# An antibody Fv against a fibronectin type III domain

The target, a fibronectin type III domain-containing protein from a Deltaproteobacteria bacterium: MRSVIFVAILGLVAACGSEHGDAAAPPVAPTNLAVSNVGGGGHLTWKDNSDNEDHFMVLRKPMGGAYDDVATVDFNGTQYHDSSVVTGTTYVYQIMAMNSAGETTSNEVTFTP

The starting antibody Fv: VH: EVQLVQSGAEVKKPGASVKVSCKASGYTFTSYIMYWVRQAPGQGLEWIGEINIRRNFKNFNEKFKSRATLTVDTSTSTAYLELSSLRSEDTAVYYCARRSRRDYWGQGTLVTVSS VL: DIQMTQSPSSLSASVGDRVTITCKASQNVQSKLAWFQQKPGKAPKGLIYSATSLQSGVPSRFSGSGSGTDFTLTISSLQPEDFATYYCQQHDTPPYTFGQGTKVEIK

Co-folded model of the target and the binder:
């Protein structure tokens, strides 16, 4: 006689975030960020563990510095080519997956072009 | 109920500027990227640029970079495209869009540039 | 910029026909290819993202395939409401360029 209560609870959960595209939870973080030298630039690849990210940000800093935003990558993205690097400078990269509920970050990778 | 409502049609002379507004409702404005696209009469779609509102990060089609300005007013949930130094070839319908796995588009704003 | 080339530029078909539109990117865009439908006087409507993923509310007669540089939009059984212009767009690398469009006319 009390199973109706569980159906109502499930209905409330299903309504959260779906009507306007806002997410119920942050994306699961990207993993396996790697970088290789392609044409003197940093070619980034990562695993997208999420089906609810709206986009990714490519974050970069010179070693010892602070992160800057370098690029936006559309949803389902798994790579980016950074042609703006300076030969001989060591950089650290991180990928941020973002949605309306928050953001998560990948491992870091180091790159010297 | 996601809605993007754009400002009305504009007629401009060459050399002038235009500022098109896009008022968003029904979602968390600052959490999404806003795209701008235009379409000249009888022609295809052309991506102008985007603004990541939460990051204040902008990216432009190089063709427009020197003349286009993307701004937002978070207190009114409104995005703006300003295009300066207008020419007759800038005559087009200008669209804002919130591009995601489910896209939403404004109704378009006709900008006519004529002498 | 990544150039997107659609084929054909236009086609005529009958209700019930299978329609195929192709899109070729000038460089590898992985699977980051979207398809849009636009009817006269209306904003574009998204159909497919990431080459194969159908947007919510889009009829199942629409499908996408391909990866890398060669992509296809298929309408398995053309309906009268499918009269429109179709655009592909790569969403891999800014600027997010569109194909020139394919006009589908119902005989």
């Amino acid at each position: 006689m009390r199973s109706v209560i569980f159906v109502a609870i499930l209905g409330l959960v299903a309504a959260c975030g779906s009507e306007h595209g806002d997410a119920a939870a942050p994306p699961v973080a990207p993993t396996n960020l790697a970088v290789s030298n392609v044409g003197g630039g940093g070619h980034l690849t990562w695993k997208d563990n999420s089906d609810n990210e709206d986009h990714f940000m490519v974050l970069r800093k010179p070693m010892g510095g602070a992160y800057d935003d370098v690029a936006t990558v559309d949803f389902n993205g798994t790579q980016y080519h950074d042609s703006s690097v300076v030969t001989g400078t060591t950089y650290v990269y991180q990928i941020m997956a973002m949605n309306s509920a928050g953001e998560t970050t990948s491992n870091e990778v180091t790159f010297t072009p | 109920e996601v809605q993007l409502v754009q400002s009305g049609a504009e007629v401009k002379k060459p050399g002038a500027s235009v500022k098109v507004s896009c008022k968003a409702s029904g979602y968390t404005f600052t959490s999404y990227i806003m795209y701008w696209v235009r379409q000249a009469p009888g022609q295809g779609l052309e991506w102008i640029g985007e603004i990541n509102i939460r990051r204040n990060f902008k990216n432009f089609n190089e063709k427009f970079k020197s003349r286009a300005t993307l701004t937002v007013d978070t207190s009114t949930s409104t995005a703006y495209l300003e295009l300066s130094s207008l020419r007759s070839e800038d005559t087009a319908v200008y669209y804002c869009a919130r591009r995601s796995r489910r896209d939403y588009w404004g109704q378009g704003t006709l900008v006519t540039v004529s002498s | 910029d990544i150039q997107m080339t659609q084929s054909p530029s236009s086609l005529s078909a009958s209700v019930g026909d299978r329609v195929t539109i192709t899109c070729k990117a000038s460089q590898n865009v992985q699977s980051k290819l979207a398809w849009f439908q636009q009817k006269p006087g209306k904003a574009p409507k998204g159909l497919i993202y990431s080459a194969t993923s159908l947007q919510s509310g889009v009829p199942s007669r629409f499908s996408g395939s391909g990866s890398g540089t060669d992509f296809t939009l298929t309408i398995s059984s053309l309906q009268p409401e499918d009269f429109a212009t179709y655009y592909c767009q790569q969403h891999d690398t800014p600027p997010y360029t569109f194909g020139q469009g394919t006009k589908v006319e119902i005989k």

The site on the target combines acidic residues (Asp22, Glu53, Asp69, Asp74, Glu103), a nonpolar strand surface around Met57 and Met98, and a loop carrying Phe75 and Asn76. Antibody residues are labelled heavy-chain or light-chain and numbered sequentially along each chain; residues without a chain label are the target's.

All structures and effects here come from computation, not experiment. Each round is compared with the parent, the best design up to that point.

## The heavy-chain CDR1 and CDR2 loops

Q: Is the target predicted to be bound less tightly after heavy-chain Y32H/R54H/S100T and light-chain S50A?

A: Yes, much less tightly. Heavy-chain His32 keeps touching Asp54 but loses the tyrosine's hydrogen bonds to Gly21 and Asp22. Heavy-chain His54 gives up the arginine's bond to the Asn99 backbone and its salt bridge with Glu103, and light-chain Ala50 cannot hydrogen-bond to Asn76. These polar losses probably add up.

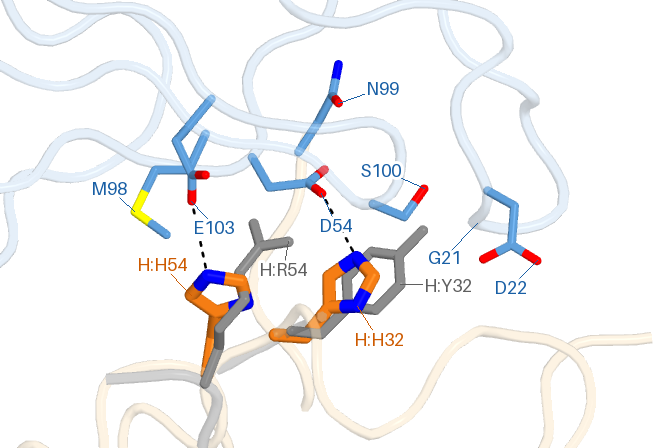
Heavy-chain Y32H/R54H near Gly21, Asp22 and Glu103, with old side chains gray, new ones orange and target residues blue. These views use one predicted model apiece and draw its polar contacts as dashes; the text counts only contacts that most of the models share.

Q: What do heavy-chain Y27V/S31N/Y35W and light-chain S50D do to predicted affinity?

A: They leave it about unchanged, so the parent stays. Heavy-chain Asn31 still rests on Ser100, and light-chain Asp50 still bonds to Asn76. Heavy-chain Val27 gains contact with Gly21 and light-chain Lys32 bonds to the Asn76 backbone, perhaps offsetting the contacts heavy-chain Tyr32 loses.

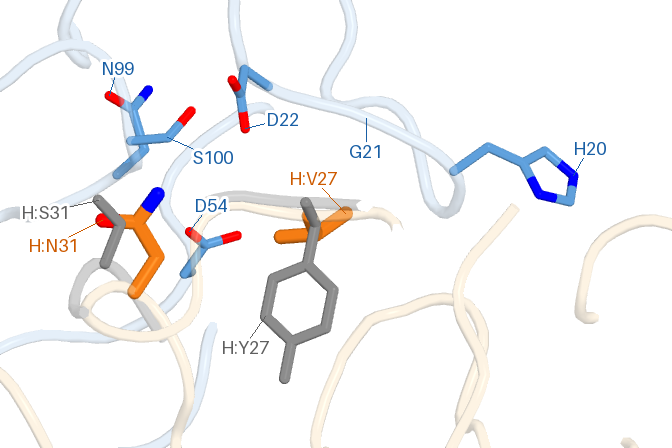
Heavy-chain Y27V/S31N near Gly21, Asp22 and Ser100.

Q: Do heavy-chain T28Y/R55K and light-chain Y49F/Y96K make a weaker binder in the model?

A: Yes, far weaker, with no reliable placement on the target. In the parent, heavy-chain Arg55 pairs with Asp69 and lies across Met57, Met96 and Met98; lysine keeps the charge but lacks the broad, flat tip. Hydrogen bonds from heavy-chain Thr28 to Asp22 and light-chain Tyr96 to Thr72 are also at stake, so the cause is unresolved.

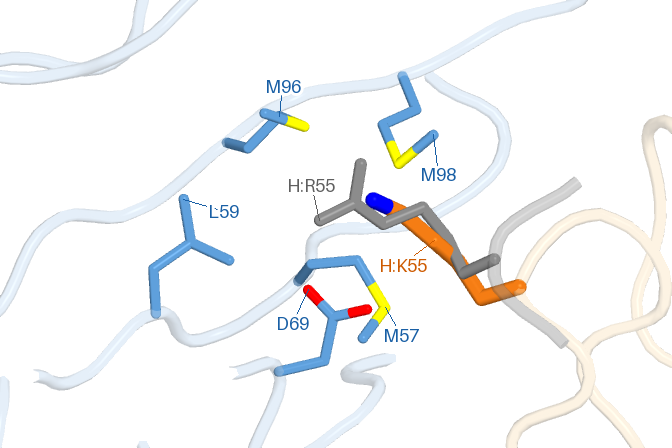
Heavy-chain R55K near Met57, Asp69, Met96 and Met98.

## The heavy-chain arginines and the target's acids

Q: In short, what is the expected effect of heavy-chain R54Y/R99T/S100P and light-chain H91Y on binding?

A: They are expected to diminish it greatly, and the pose becomes uncertain. In the parent, heavy-chain Arg99 and light-chain His91 both engage Asp74, while heavy-chain Arg54 pairs with Glu103. Changing both partners of Asp74 may be costly, and proline may distort heavy-chain CDR3.

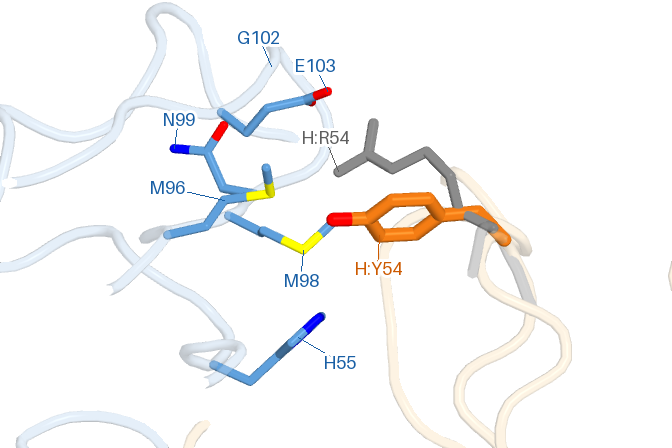
Heavy-chain R54Y laid onto the parent's pose, near Met98, Asn99 and Glu103.

Q: Is the heavy-chain R99Y/R101F variant predicted to bind more strongly or more weakly than the parent?

A: Much more weakly, with no dependable pose. The parent's heavy-chain Arg101 pairs with Glu53, bonds to its backbone and to Asn76, and leans on Phe75. Aromatic rings can replace packing, but they cannot supply that salt bridge or the one from heavy-chain Arg99 to Asp74, which likely explains the drop.

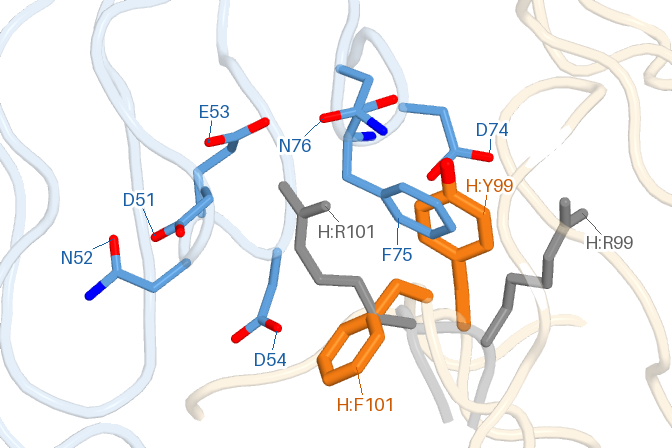
Heavy-chain R99Y/R101F laid onto the parent's pose, near Glu53, Asp74 and Phe75.

Q: Is the computed effect of heavy-chain R54L/R99H/Y104F and light-chain S50N on affinity positive, negative or null?

A: Strongly negative, and no convincing complex emerges. The arginines facing Glu103 and Asp74 both go, and histidine is a shorter, mostly uncharged substitute. Heavy-chain Arg99 is a recurring suspect, though it has not been changed alone.

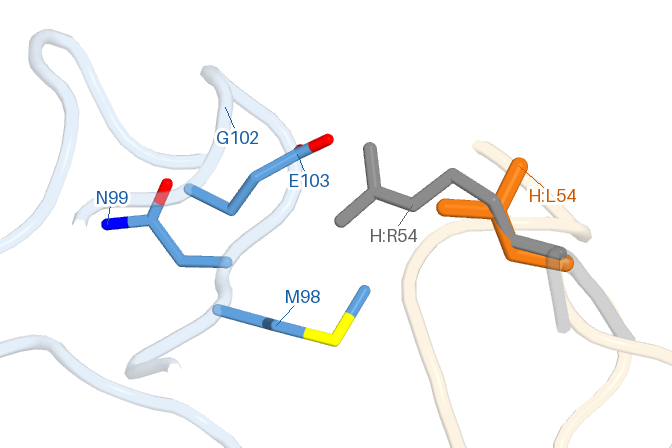
Heavy-chain R54L laid onto the parent's pose, near Met98, Asn99 and Glu103.

Q: Will the modelled hold on the target be looser after heavy-chain R55T and light-chain H91F?

A: Yes, far looser, and the placement is unreliable. Threonine lacks the length and charge with which heavy-chain Arg55 covers the methionines and reaches Asp69. Phenylalanine cannot make the hydrogen bond from light-chain His91 to Asp74, and it is bulkier. Either mutation could be responsible.

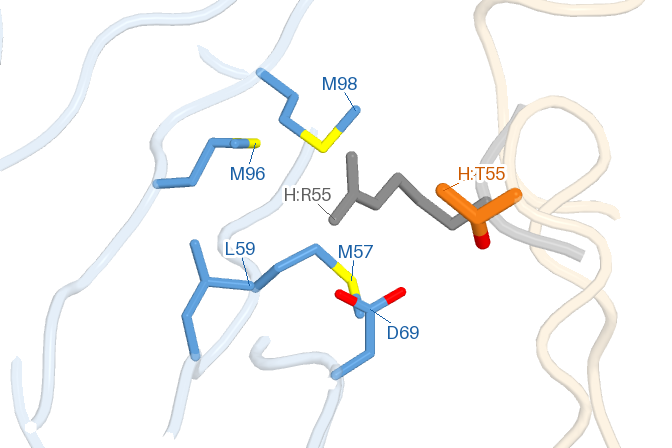
Heavy-chain R55T laid onto the parent's pose, near Met57, Asp69 and Met98.

## The light chain and the stretch from Thr72 to Gln79

Q: What does light-chain K32Q do to computed affinity?

A: It raises it, and this variant becomes the parent. The lysine in light-chain CDR1 only rests against Gly77, whereas glutamine bonds to the Phe75 backbone and touches Asn76. Light-chain Asp92 also gains a bond to Gln79. A neutral side chain may suit this spot better than a charge with no acidic partner on the target.

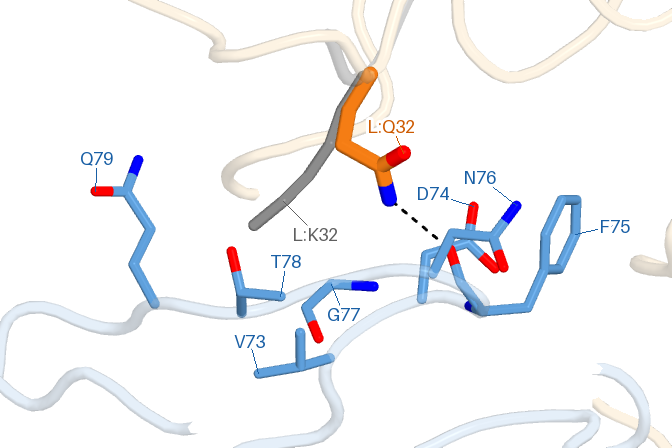
Light-chain K32Q near Phe75, Asn76 and Gly77.

Q: Does light-chain H91L/Y96R weaken predicted binding?

A: No, it strengthens it, and both CDR3 mutations are carried forward. Light-chain Tyr96 only grazes the target in this parent, while arginine bonds to the Thr72 backbone. Light-chain Leu91 stays against Asp74 without the histidine's hydrogen bond, so that bond appears dispensable. The arginine's reach and charge may help on this acidic surface, but the two mutations are not separated.

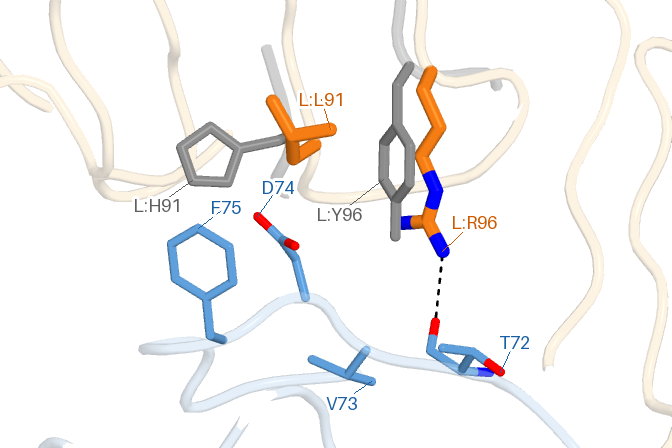
Light-chain H91L/Y96R near Thr72 and Asp74.

Q: Briefly, how should heavy-chain I33F/R54S and light-chain Q30Y/D92A be expected to affect binding?

A: They are expected to reduce it sharply. Heavy-chain Ser54 loses the links to Asn99 and Glu103, and both light-chain mutations remove hydrogen bonds to Gln79. Heavy-chain Phe33 touches His55 and Thr72 as isoleucine does, but heavy-chain Asn52 stops packing against His55, possibly through crowding.

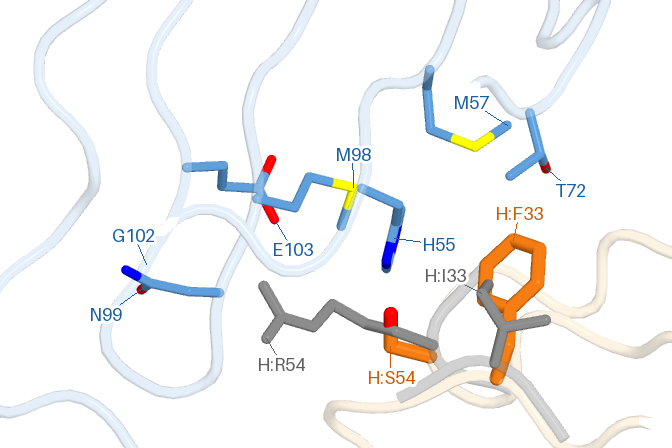
Heavy-chain I33F/R54S near His55, Thr72, Met98 and Glu103.

Q: Is light-chain D92E a stronger or weaker binder than the parent, as modelled?

A: Neither; it is about on par and is not kept. The longer acid still bonds to Gln79, while light-chain Gln30 loses its own bond there, apparently at little cost.

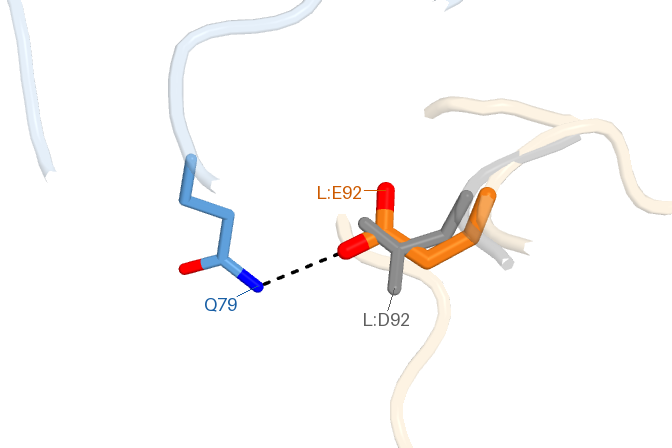
Light-chain D92E beside Gln79.

Q: Do heavy-chain G26R/Y27S/F57L/R101D have a positive, negative or null effect on predicted affinity?

A: A strongly negative one, with no trustworthy pose. Aspartate replaces heavy-chain Arg101 opposite Glu53, plausibly turning attraction into repulsion. Leucine also offers less surface than heavy-chain Phe57, which covers Met57 and Asp69 through Ala71. The other two positions hardly meet the target in the parent.

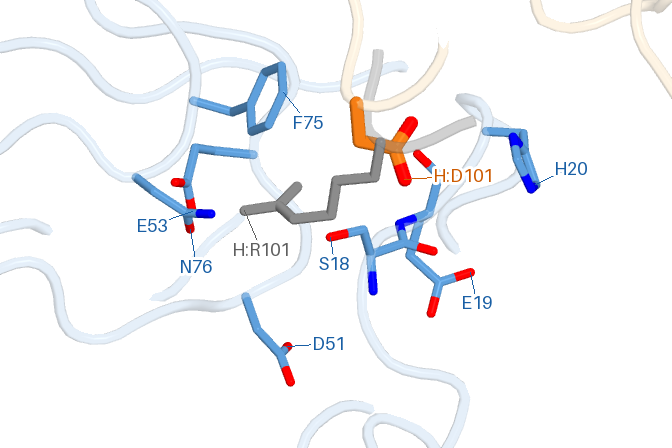
Heavy-chain R101D near Glu53, Phe75 and Asn76.

Q: Is the target expected to be held less tightly after light-chain Q32L/D92A?

A: No, about equally tightly, and the parent stays. Light-chain Leu32 trades the Phe75 backbone bond for contact with Gly77, and the bonds to Gln79 vanish. Those bonds therefore seem optional, and the earlier gain at light-chain position 32 may owe more to removing lysine than to adding glutamine.

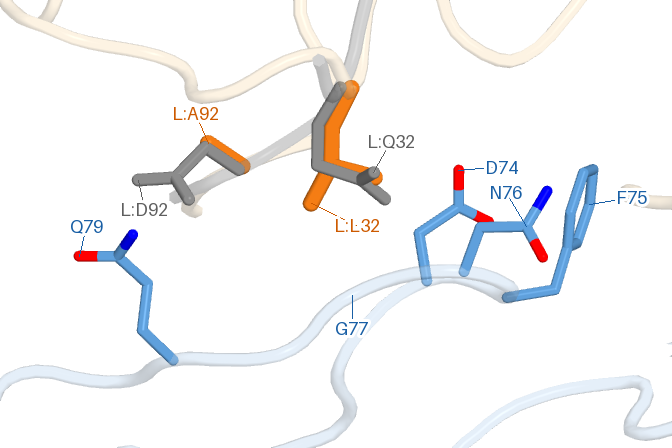
Light-chain Q32L/D92A near Phe75, Gly77 and Gln79.

## The methionine surface and the surrounding loops

Q: What happens to modelled affinity with heavy-chain N52L/Y104W and light-chain D92E/P94S?

A: It rises, and all four mutations enter the parent. Heavy-chain Asn52 bonds to and touches His55, whereas leucine nestles among His55, Met57, Thr72 and Met98. Heavy-chain Glu50 and Phe57 also gain contacts with Thr72. Better nonpolar packing is the likeliest cause, though unproven: heavy-chain Trp104 loses a bond to the Glu19 backbone, light-chain Ser94 makes no lasting contact, and light-chain D92E is neutral alone.

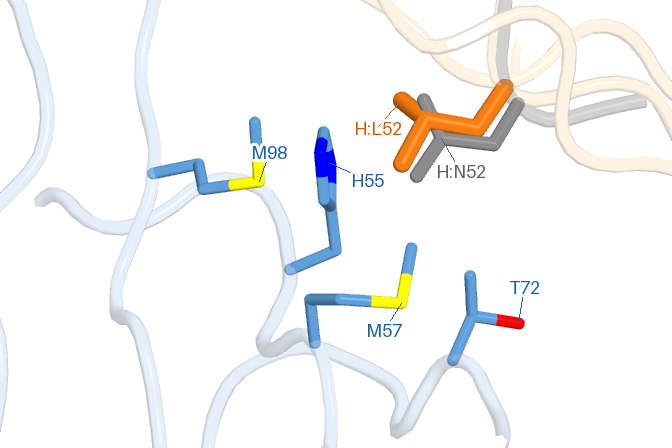
Heavy-chain N52L among His55, Met57, Thr72 and Met98.

Q: Do heavy-chain R54K/R101L and light-chain Q32W/L91N give a weaker predicted binder?

A: Yes, a much weaker one. Heavy-chain Leu101 still touches Phe75 but loses every polar link to Glu53 and Asn76, while heavy-chain Lys54 keeps only the Glu103 salt bridge. Light-chain Trp32 swaps its Phe75 backbone bond for packing, and light-chain Ser50 and Arg96 lose their hydrogen bonds. The added packing seems unable to replace this polar network.

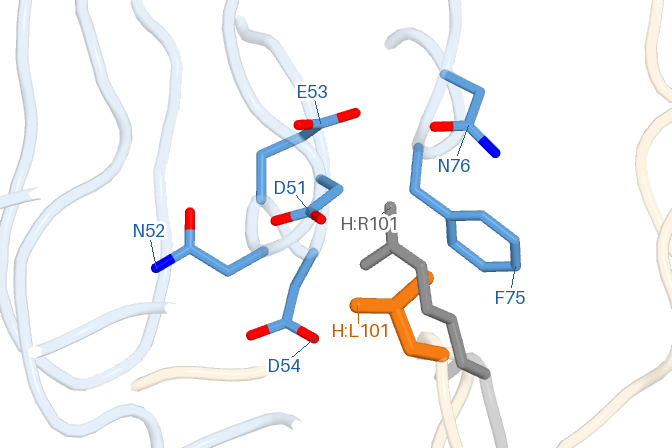
Heavy-chain R101L near Asn52, Glu53, Phe75 and Asn76.

Q: What is light-chain Q30G expected to do to binding?

A: It is expected to have essentially no effect, and is not adopted. Glycine gives up the glutamine's packing against Gln79, again suggesting that this edge contributes little.

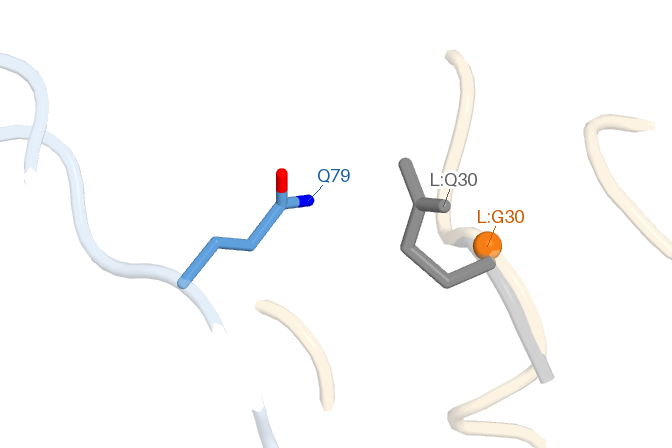
Light-chain Q30G beside Gln79.

Q: With heavy-chain Y32W/R101Y and light-chain Y49W/R96V, is computed binding stronger or weaker than the parent's?

A: Far weaker, and the pose is in doubt. The mutations remove the groups that bond to Gly21, Asp22, Glu53 and Thr72, and enlarge the light-chain ring against Phe75. Lost bonds and crowding may both contribute.

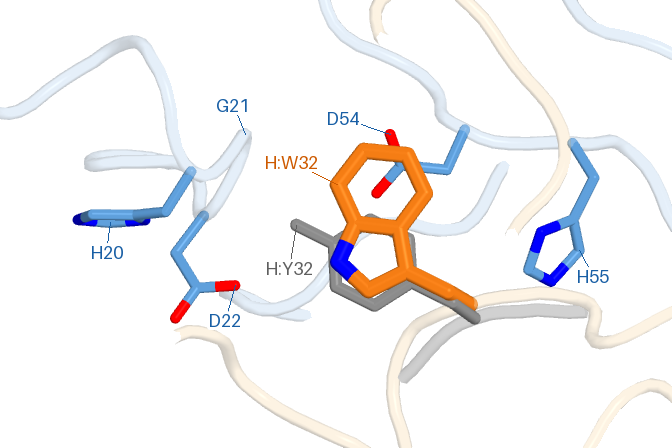
Heavy-chain Y32W laid onto the parent's pose, near Gly21, Asp22 and Asp54.

Q: Is the predicted effect of heavy-chain R54Y positive, negative or null?

A: Roughly null, so the parent stays. Tyrosine loses the Asn99 bond and the salt bridge, but lies against Met98 and hydrogen-bonds to Glu103, which now pairs with heavy-chain Arg55. Charge at heavy-chain position 54 thus seems optional here, and the earlier loss involving this mutation probably stems from its companions.

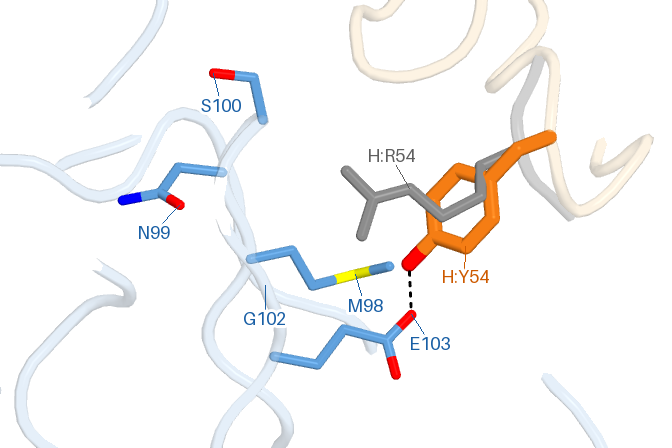
Heavy-chain R54Y near Met98, Asn99 and Glu103.

## What this target wants

The best design carries heavy-chain N52L/Y104W and light-chain K32Q/H91L/D92E/P94S/Y96R. It is predicted to bind far better than the start, with a confidently modelled interface.

Its sequence: VH: EVQLVQSGAEVKKPGASVKVSCKASGYTFTSYIMYWVRQAPGQGLEWIGEILIRRNFKNFNEKFKSRATLTVDTSTSTAYLELSSLRSEDTAVYYCARRSRRDWWGQGTLVTVSS VL: DIQMTQSPSSLSASVGDRVTITCKASQNVQSQLAWFQQKPGKAPKGLIYSATSLQSGVPSRFSGSGSGTDFTLTISSLQPEDFATYYCQQLETSPRTFGQGTKVEIK

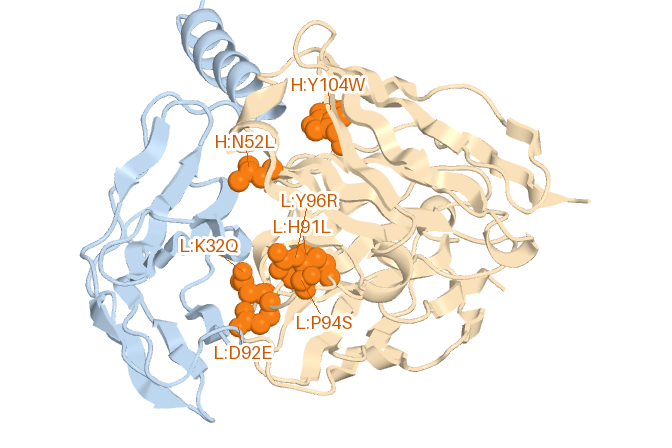
The final complex, with the target pale blue, the binder pale orange and side chains that differ from the start as orange spheres.

The predictions favor arginine at heavy-chain positions 55, 99 and 101, facing Asp69, Asp74 and Glu53, and tyrosine at heavy-chain 32, facing Gly21 and Asp22. Every variant replacing one of these fares far worse, although each also carries other mutations. Heavy-chain 54 accepts arginine or tyrosine, both able to reach Glu103.

Around Met57 and Met98, the models favor nonpolar packing from heavy-chain Leu52 and Phe57. On the light chain they favor a neutral, medium-sized residue at 32, and Leu91 together with Arg96 beside Asp74 and Thr72. Light-chain positions 30 and 92, facing Gln79, look tolerant.

The predictions argue against trading the heavy-chain CDR3 arginines for uncharged or acidic residues, shedding several polar contacts at once, or adding bulky rings at snug positions such as heavy-chain 33 and light-chain 91.